A helical minibinder against an aminoglycoside acetyltransferase

The starting design was a 75-residue minibinder that lay with its first and third helices against an aminoglycoside N(6')-acetyltransferase from Bacillales. All structures and binding changes here were computed, not measured, and reflect how a predictive model rated each variant's interface.

Target sequence: MNNSLINNGARLVPYSEVHFKKTVEWLNNQEIREMFGLTNKVNLKTHCEWINSLNNTKIWAIYDQEINHYCGNILLFSNPSHHSAFIQIYIGEPRSKGKGIGFSSMNAVLKYGFEKMKINRIWLKVFSDNERAISLYEKLGFSLEGYERESHFNGRTFKDQLIYSILYREWKTRKRG

Starting design: DLKNEISLKFFMIKQISFQFDRNDPKVKQFLEEKKDLEKLFADGGDLKQILKDAKKLLSDFNKYQKEEDKKAKKQ

Here is the predicted structure of the unmutated complex.
Amino acid sequence: MNNSLINNGARLVPYSEVHFKKTVEWLNNQEIREMFGLTNKVNLKTHCEWINSLNNTKIWAIYDQEINHYCGNILLFSNPSHHSAFIQIYIGEPRSKGKGIGFSSMNAVLKYGFEKMKINRIWLKVFSDNERAISLYEKLGFSLEGYERESHFNGRTFKDQLIYSILYREWKTRKRG
Amino acid sequence: DLKNEISLKFFMIKQISFQFDRNDPKVKQFLEEKKDLEKLFADGGDLKQILKDAKKLLSDFNKYQKEEDKKAKKQ
Repeated sequence: MNNSLINNGARLVPYSEVHFKKTVEWLNNQEIREMFGLTNKVNLKTHCEWINSLNNTKIWAIYDQEINHYCGNILLFSNPSHHSAFIQIYIGEPRSKGKGIGFSSMNAVLKYGFEKMKINRIWLKVFSDNERAISLYEKLGFSLEGYERESHFNGRTFKDQLIYSILYREWKTRKRG
Repeated sequence: DLKNEISLKFFMIKQISFQFDRNDPKVKQFLEEKKDLEKLFADGGDLKQILKDAKKLLSDFNKYQKEEDKKAKKQ
């Protein structure tokens, strides 16, 4: 079954082994490693082990439609018991940042999660000093619901995280406009 | 290498936790156990024992996840 998603400059395809090499490259980049708190070296073996361990998780590879290049990933970790999901996104290619790809990709996955998966609540964590990402999530209709002091160690410093969420009823109201 | 394997287990435990309410008492317990192992790891503890304990913790968390999934299917 085809789970590809297309939205305004971003094309999302199901994550597969063809994406592993580039993802490993990104997860060894210091900025992305700090974002995820990775203290281990990522290689194909460890990445495959992690991917094979996942349950209730959907991953899409993000393509920059303008230049037709693989540029990032978006992940949805669901909890079926509570109709809730945690979302993560990163753009690993610098030339694809600042082009609205994050916004388009998030919108596509929110639509999929709310409409196809019948999720009620989608939530995320973001560093309190990440003004660009915070602005993105607020434009998408997420609301601040929590503040976790020094909840994340990036290998060098402790970082505060904000908890944002969006409910199906909020997303549905936003779409009528 | 044992250090890399240990770090992978810690990463996987953290990733599973994203599927749950951060206030779930069982999830809090799992994450506190992870923090204890991370401290031993950072303090130069016995790597083979730490890996064994991290694998058990991951297994226990996976079991909890599967138990919760079964409840959802029965609902």

Along the binder's first helix, N4 hydrogen-bonded to the backbone of target K41, L8 rested on target T46 and E49, and K9 formed a salt bridge with that glutamate. Binder F11 and Q15 met target W50, F18 met target F86, and Q19 bonded to the backbone of target N55. In the following loop, R22 paired with target E148, while the third helix reached target N55, N56, P80 and S81. All substitutions were in the binder.

The first mutant, F11→I/F18→S/E68→D, ranked far worse than the start. Binder F11 had covered target L38 and W50, F18 had touched target F86, and E68 had made a backbone hydrogen bond with target S81. The mutant could not be placed reliably, perhaps because removing both rings left too little nonpolar surface to bury.

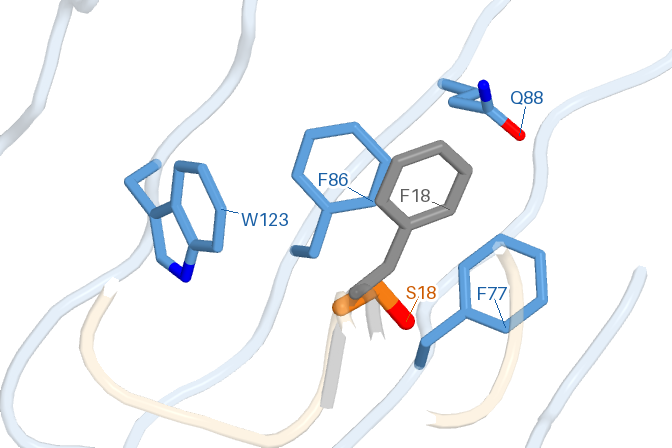
F18→S near target F77, F86, Q88 and W123, with the old side chain in gray, the new one in orange and target residues in blue. Throughout, dashed lines are the polar contacts of just the one model drawn; some don't hold up in repeat predictions, and the text doesn't count them.

L8→F/E68→H came out ahead in the prediction. The new ring kept leucine's contacts with target T46 and E49 and also reached W50, while histidine gave up the backbone bond to target S81. Elsewhere, binder K35 and E38 gained contacts around target E150, F153 and F158. A broad aromatic face may suit this tryptophan-bearing target helix, although neither substitution was tested alone. Both were carried forward in the best design so far.

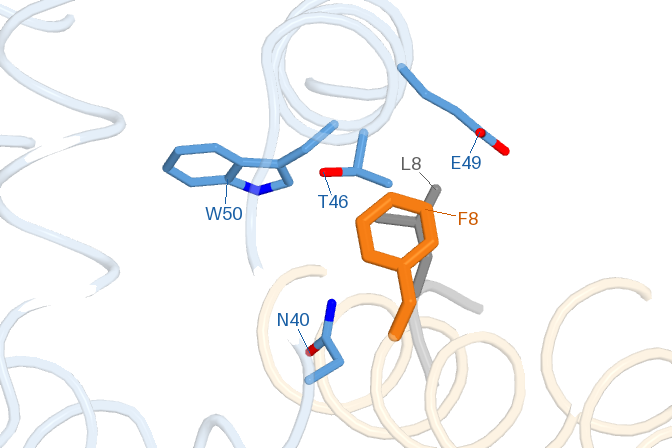
L8→F beside target T46, E49 and W50.

With S7→Y/Q19→H/D69→F, predicted affinity decreased sharply. Binder S7 had fitted against target T39 and N40, and Q19 and D69 had hydrogen-bonded to target N55 and N56, respectively. No dependable arrangement emerged, so it is only an inference that rings fitted these polar sites poorly.

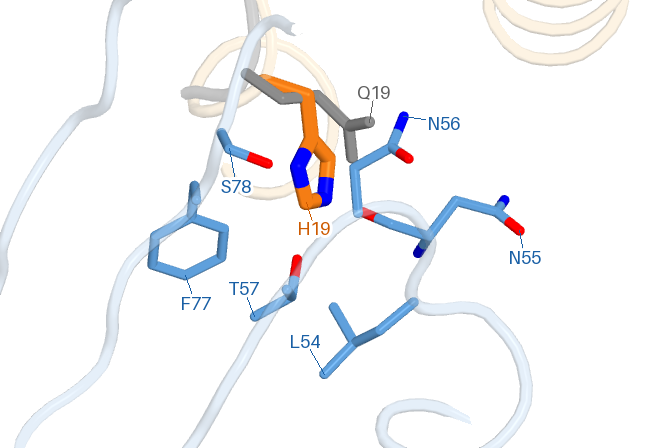
Q19→H laid onto the earlier design's pose, near target N55, N56, T57 and F77.

F8→L/F18→N/D21→A was predicted to destabilize the complex greatly. Leucine touched the same target residues as F8, and the loop residue D21 had contributed little contact. Binder N18 left target F77, stayed on F86, and reached W123 and K125, hydrogen-bonding to the latter. New polar bonds apparently could not make up for the lost aromatic surface.

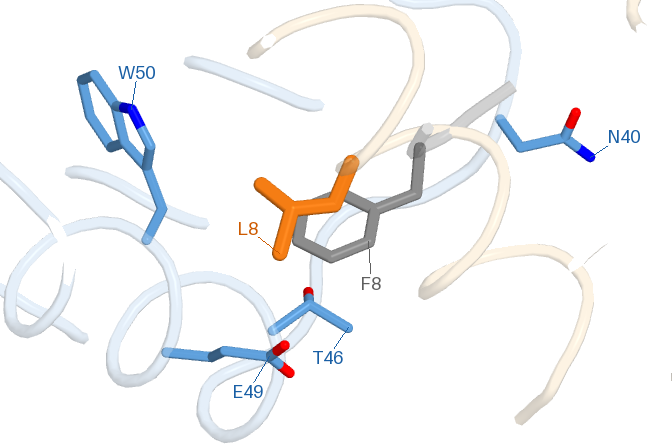
F8→L next to target T46, E49 and W50.

The mutant F41→D/D69→N/A72→E ranked worse. Binder N69 preserved the hydrogen bond to target N56, and E72 added one to target S81, so the contacts do not explain the decline. Binder position 41, in the second helix, had no lasting contact with the target, and a charge there may have disturbed the binder's own fold.

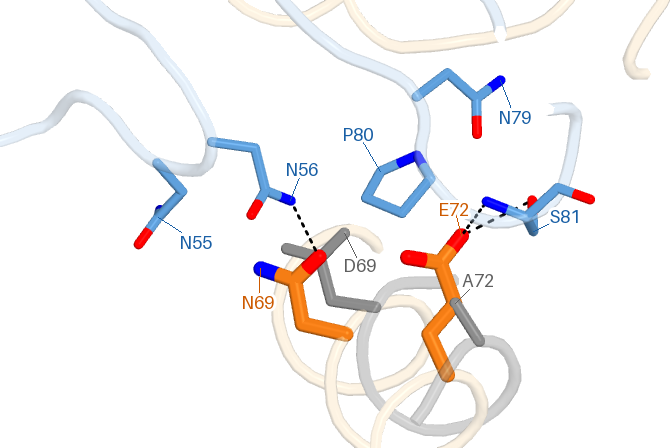
A72→E and D69→N with target N55, N56, P80 and S81.

N4→T/M12→H was expected to be a much weaker binder. N4 had rested on target N40, which threonine only grazed. Further along the first helix, H12 met target W50 and hydrogen-bonded to S53, where methionine had hardly engaged. Possibly the shorter reach at position 4, or the cost of partly burying a polar ring, outweighed those gains.

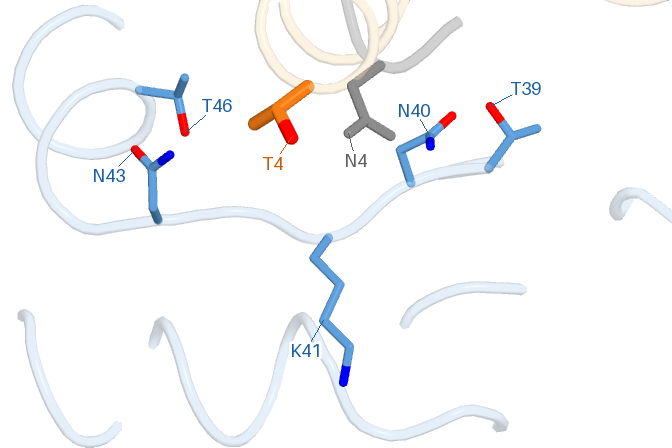
N4→T near target N40, K41, N43 and T46.

S7→D/F8→L/R22→Y came out behind in the prediction. Binder D7 gained hydrogen bonds to target T39 and N40, but L8 lost target T46, and binder E5 came close to the like-charged target E49. Tyrosine lay against target W123 and I163 as arginine had, yet lacked the charge for its salt bridges to E145 and E148, a plausible part of the cost.

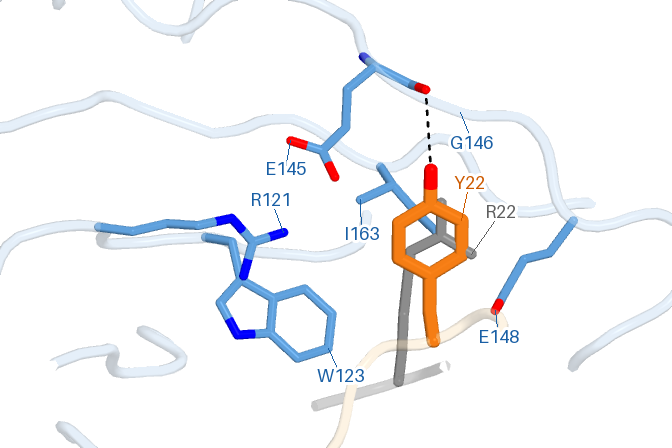
R22→Y among target W123, E145, E148 and I163.

For F8→W/R22→K/Q65→E, predicted affinity decreased steeply. Binder F8 had sat against target T46, E49 and W50, R22 had bridged to the target's glutamates, and Q65 had only brushed target N55. The mutant's placement was too uncertain to show whether the larger ring, shorter basic side chain or added negative charge mattered most.

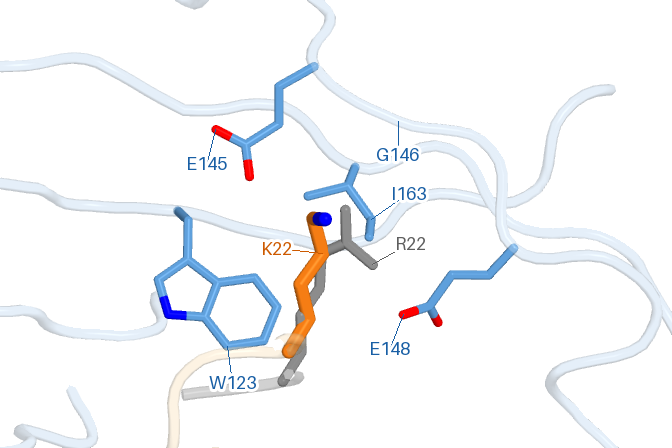
R22→K near target W123, E145, E148 and I163.

Q19→N/Q49→E/H68→E was predicted to stabilize the complex greatly. Binder Q19 had bonded to the backbone of target N55. Asparagine, one methylene shorter, kept that bond, added others to target T57 and the backbones of N56 and S78, and nestled against F77. Its amide, which can both donate and accept hydrogen bonds, seemed to sit at a better depth for this polar site. In the binder's third helix, E49 stayed clear of the target and E68 only skimmed target S81. The contacts therefore point to N19, though they do not isolate it. All three substitutions joined F8 in the new best design so far.

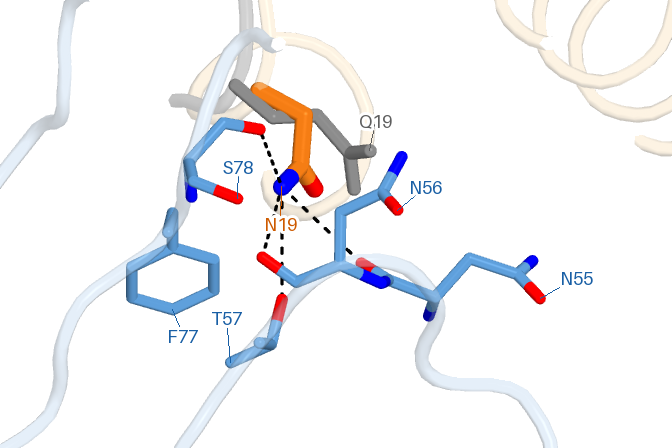
Q19→N among target N55, N56, T57, F77 and S78.

N4→Y/F18→W/E68→T ranked worse than that design. Tyrosine kept the bond to the target's K41 backbone and added bonds to N43 and T46. Tryptophan spread from target F77 and F86 onto F36 and Q88, and T68 made a backbone bond with target S81. These richer contacts leave the result unexplained.

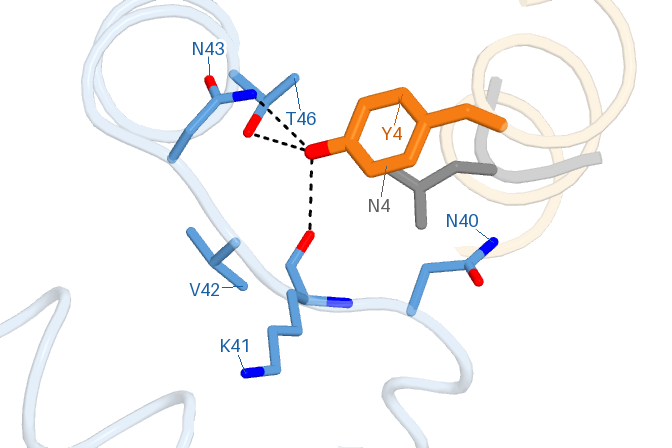
N4→Y beside target N40, K41, N43 and T46.

The pair F8→Y/R22→K fell far behind in the prediction. Tyrosine hydrogen-bonded to the backbone of target T46 and W50 but no longer leaned on E49. Lysine lost arginine's hold on target W123, I163 and E148. Positive charge alone thus seemed insufficient at this site, where arginine's longer reach and flat guanidinium group may matter, although the tyrosine could share the blame.

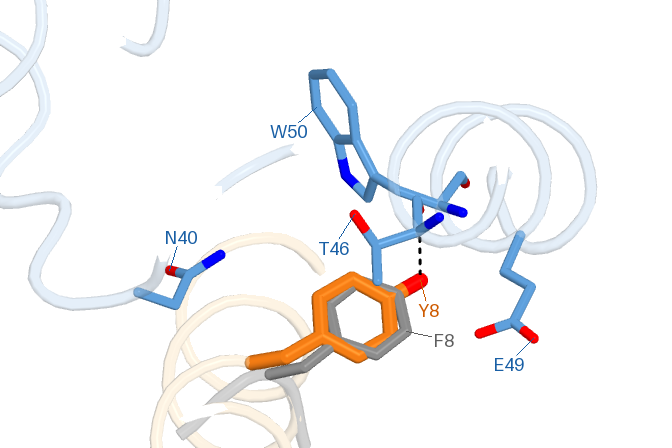
F8→Y with target T46, E49 and W50.

N4→D/F11→Q was expected to give a weaker binder. Aspartate, whose charged side chain cannot donate a hydrogen bond, lost the link to the target's K41 backbone. Glutamine stayed on target L38 but lost W50, probably a poor exchange for a phenyl ring on this nonpolar patch.

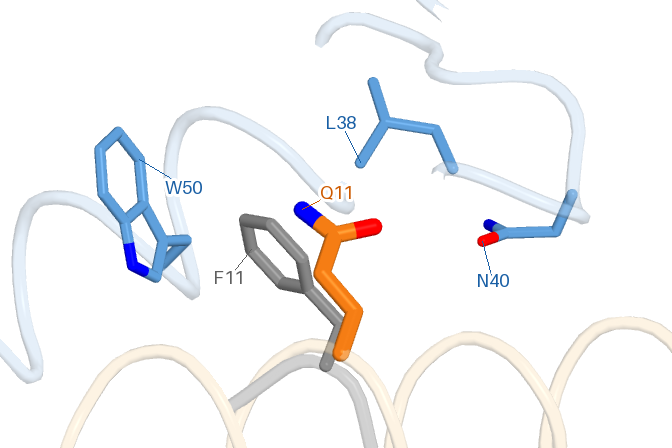
F11→Q near target L38, N40 and W50.

F18→W/Q65→T/A72→Q ranked far worse. Tryptophan retained target F77 and F86 and added Q88. On the binder's third helix, T65 lost the hydrogen bond to target N55, and Q72 traded alanine's close fit against target P80 and S81 for a bond to S81. Either the bulkier ring or a loosened third helix could have been responsible.

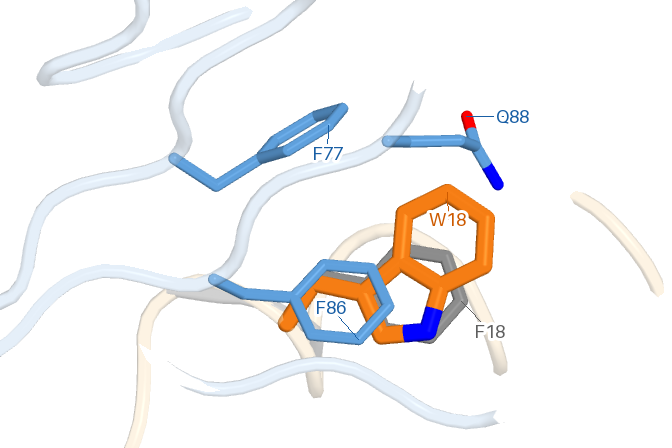
F18→W beside target F77, F86 and Q88.

F8→L/F11→Q/Q15→R brought a large decrease in predicted affinity. All three original residues had touched target W50, but afterward only position 15 did. Binder N19 also lost target T57 and F77, suggesting that stripping the rings from around the tryptophan unsettled contacts further along the helix.

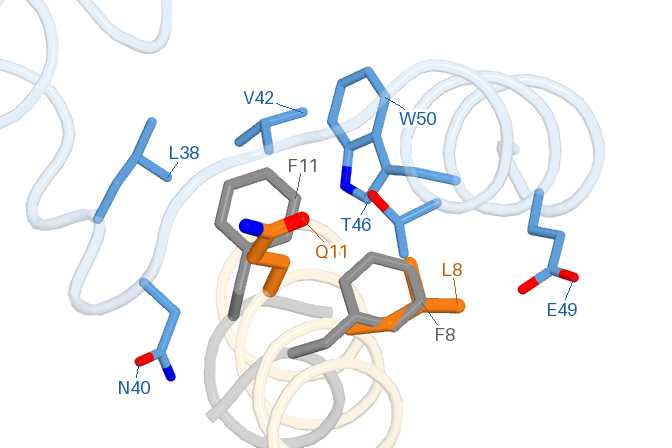
F8→L and F11→Q with target L38, T46, E49 and W50.

N4→L/Q15→R/F18→K was predicted to destabilize the complex severely. Leucine had no amide to replace the bond from N4 to target K41, and positive charges replaced the neutral residues facing target W50, F77 and F86. That chemistry looks unfavorable, but there was no trustworthy binding geometry to check it against.

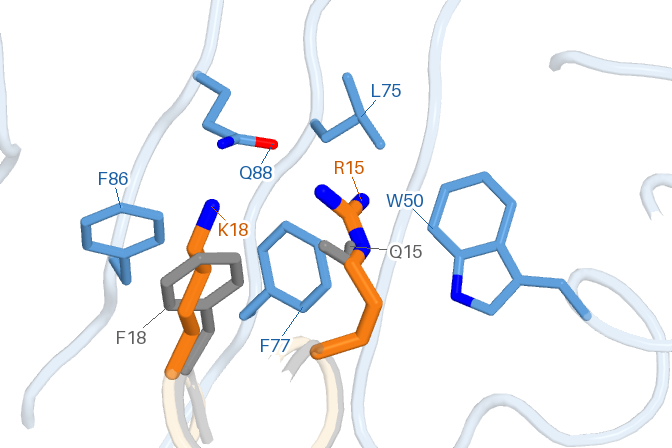
Q15→R and F18→K laid onto the earlier design's pose, near target W50, F77 and F86.

F18→L/N19→Y came out far behind in the prediction. Leucine still touched target F77 and F86. Tyrosine kept the bonds to target N55 and T57 and gained a backbone bond with N79, but lost those to N56 and S78. Binder R22 also let go of target W123 and E148, so the larger residue may have displaced the neighboring loop.

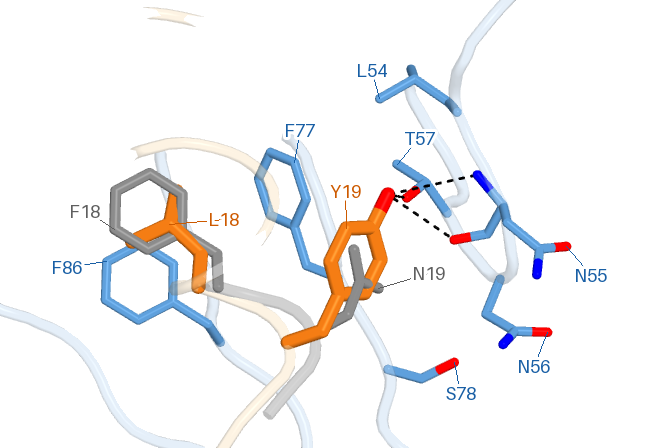
N19→Y and F18→L among target N55, N56, T57, F77, S78 and F86.

The best design overall came from Q19→N/Q49→E/H68→E and ranked far better than the start, with a confidently predicted interface. Because position 68 had returned to glutamate, its net changes were L8→F/Q19→N/Q49→E.

Final design: DLKNEISFKFFMIKQISFNFDRNDPKVKQFLEEKKDLEKLFADGGDLKEILKDAKKLLSDFNKYQKEEDKKAKKQ

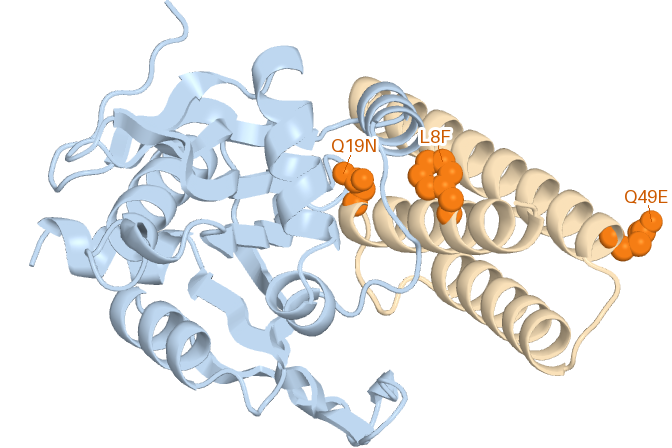
The whole final complex, with the target in pale blue, the binder in pale orange and side chains that differ from the start as orange spheres.

Against this target, the predictions favored a first helix that combined phenyl rings with compact amides. Binder F8 and F11, together with a neutral Q15, gathered around target W50, while F18 covered target F77 and F86. Asparagine suited binder position 4, beside the target's K41 backbone, and position 19, among the polar groups of target N55 to T57 and S78. Arginine at binder position 22 supplied both a salt bridge to target E148 and contact with W123 and I163. Binder K9, Q65, D69 and a small A72 completed the interface.

Since substitutions always came in groups, each preference remains an inference. The predictions disfavored mutants that shrank, enlarged or added polarity to the interface phenylalanines, put a ring at position 19, or replaced N4 or R22, even when new hydrogen bonds appeared elsewhere.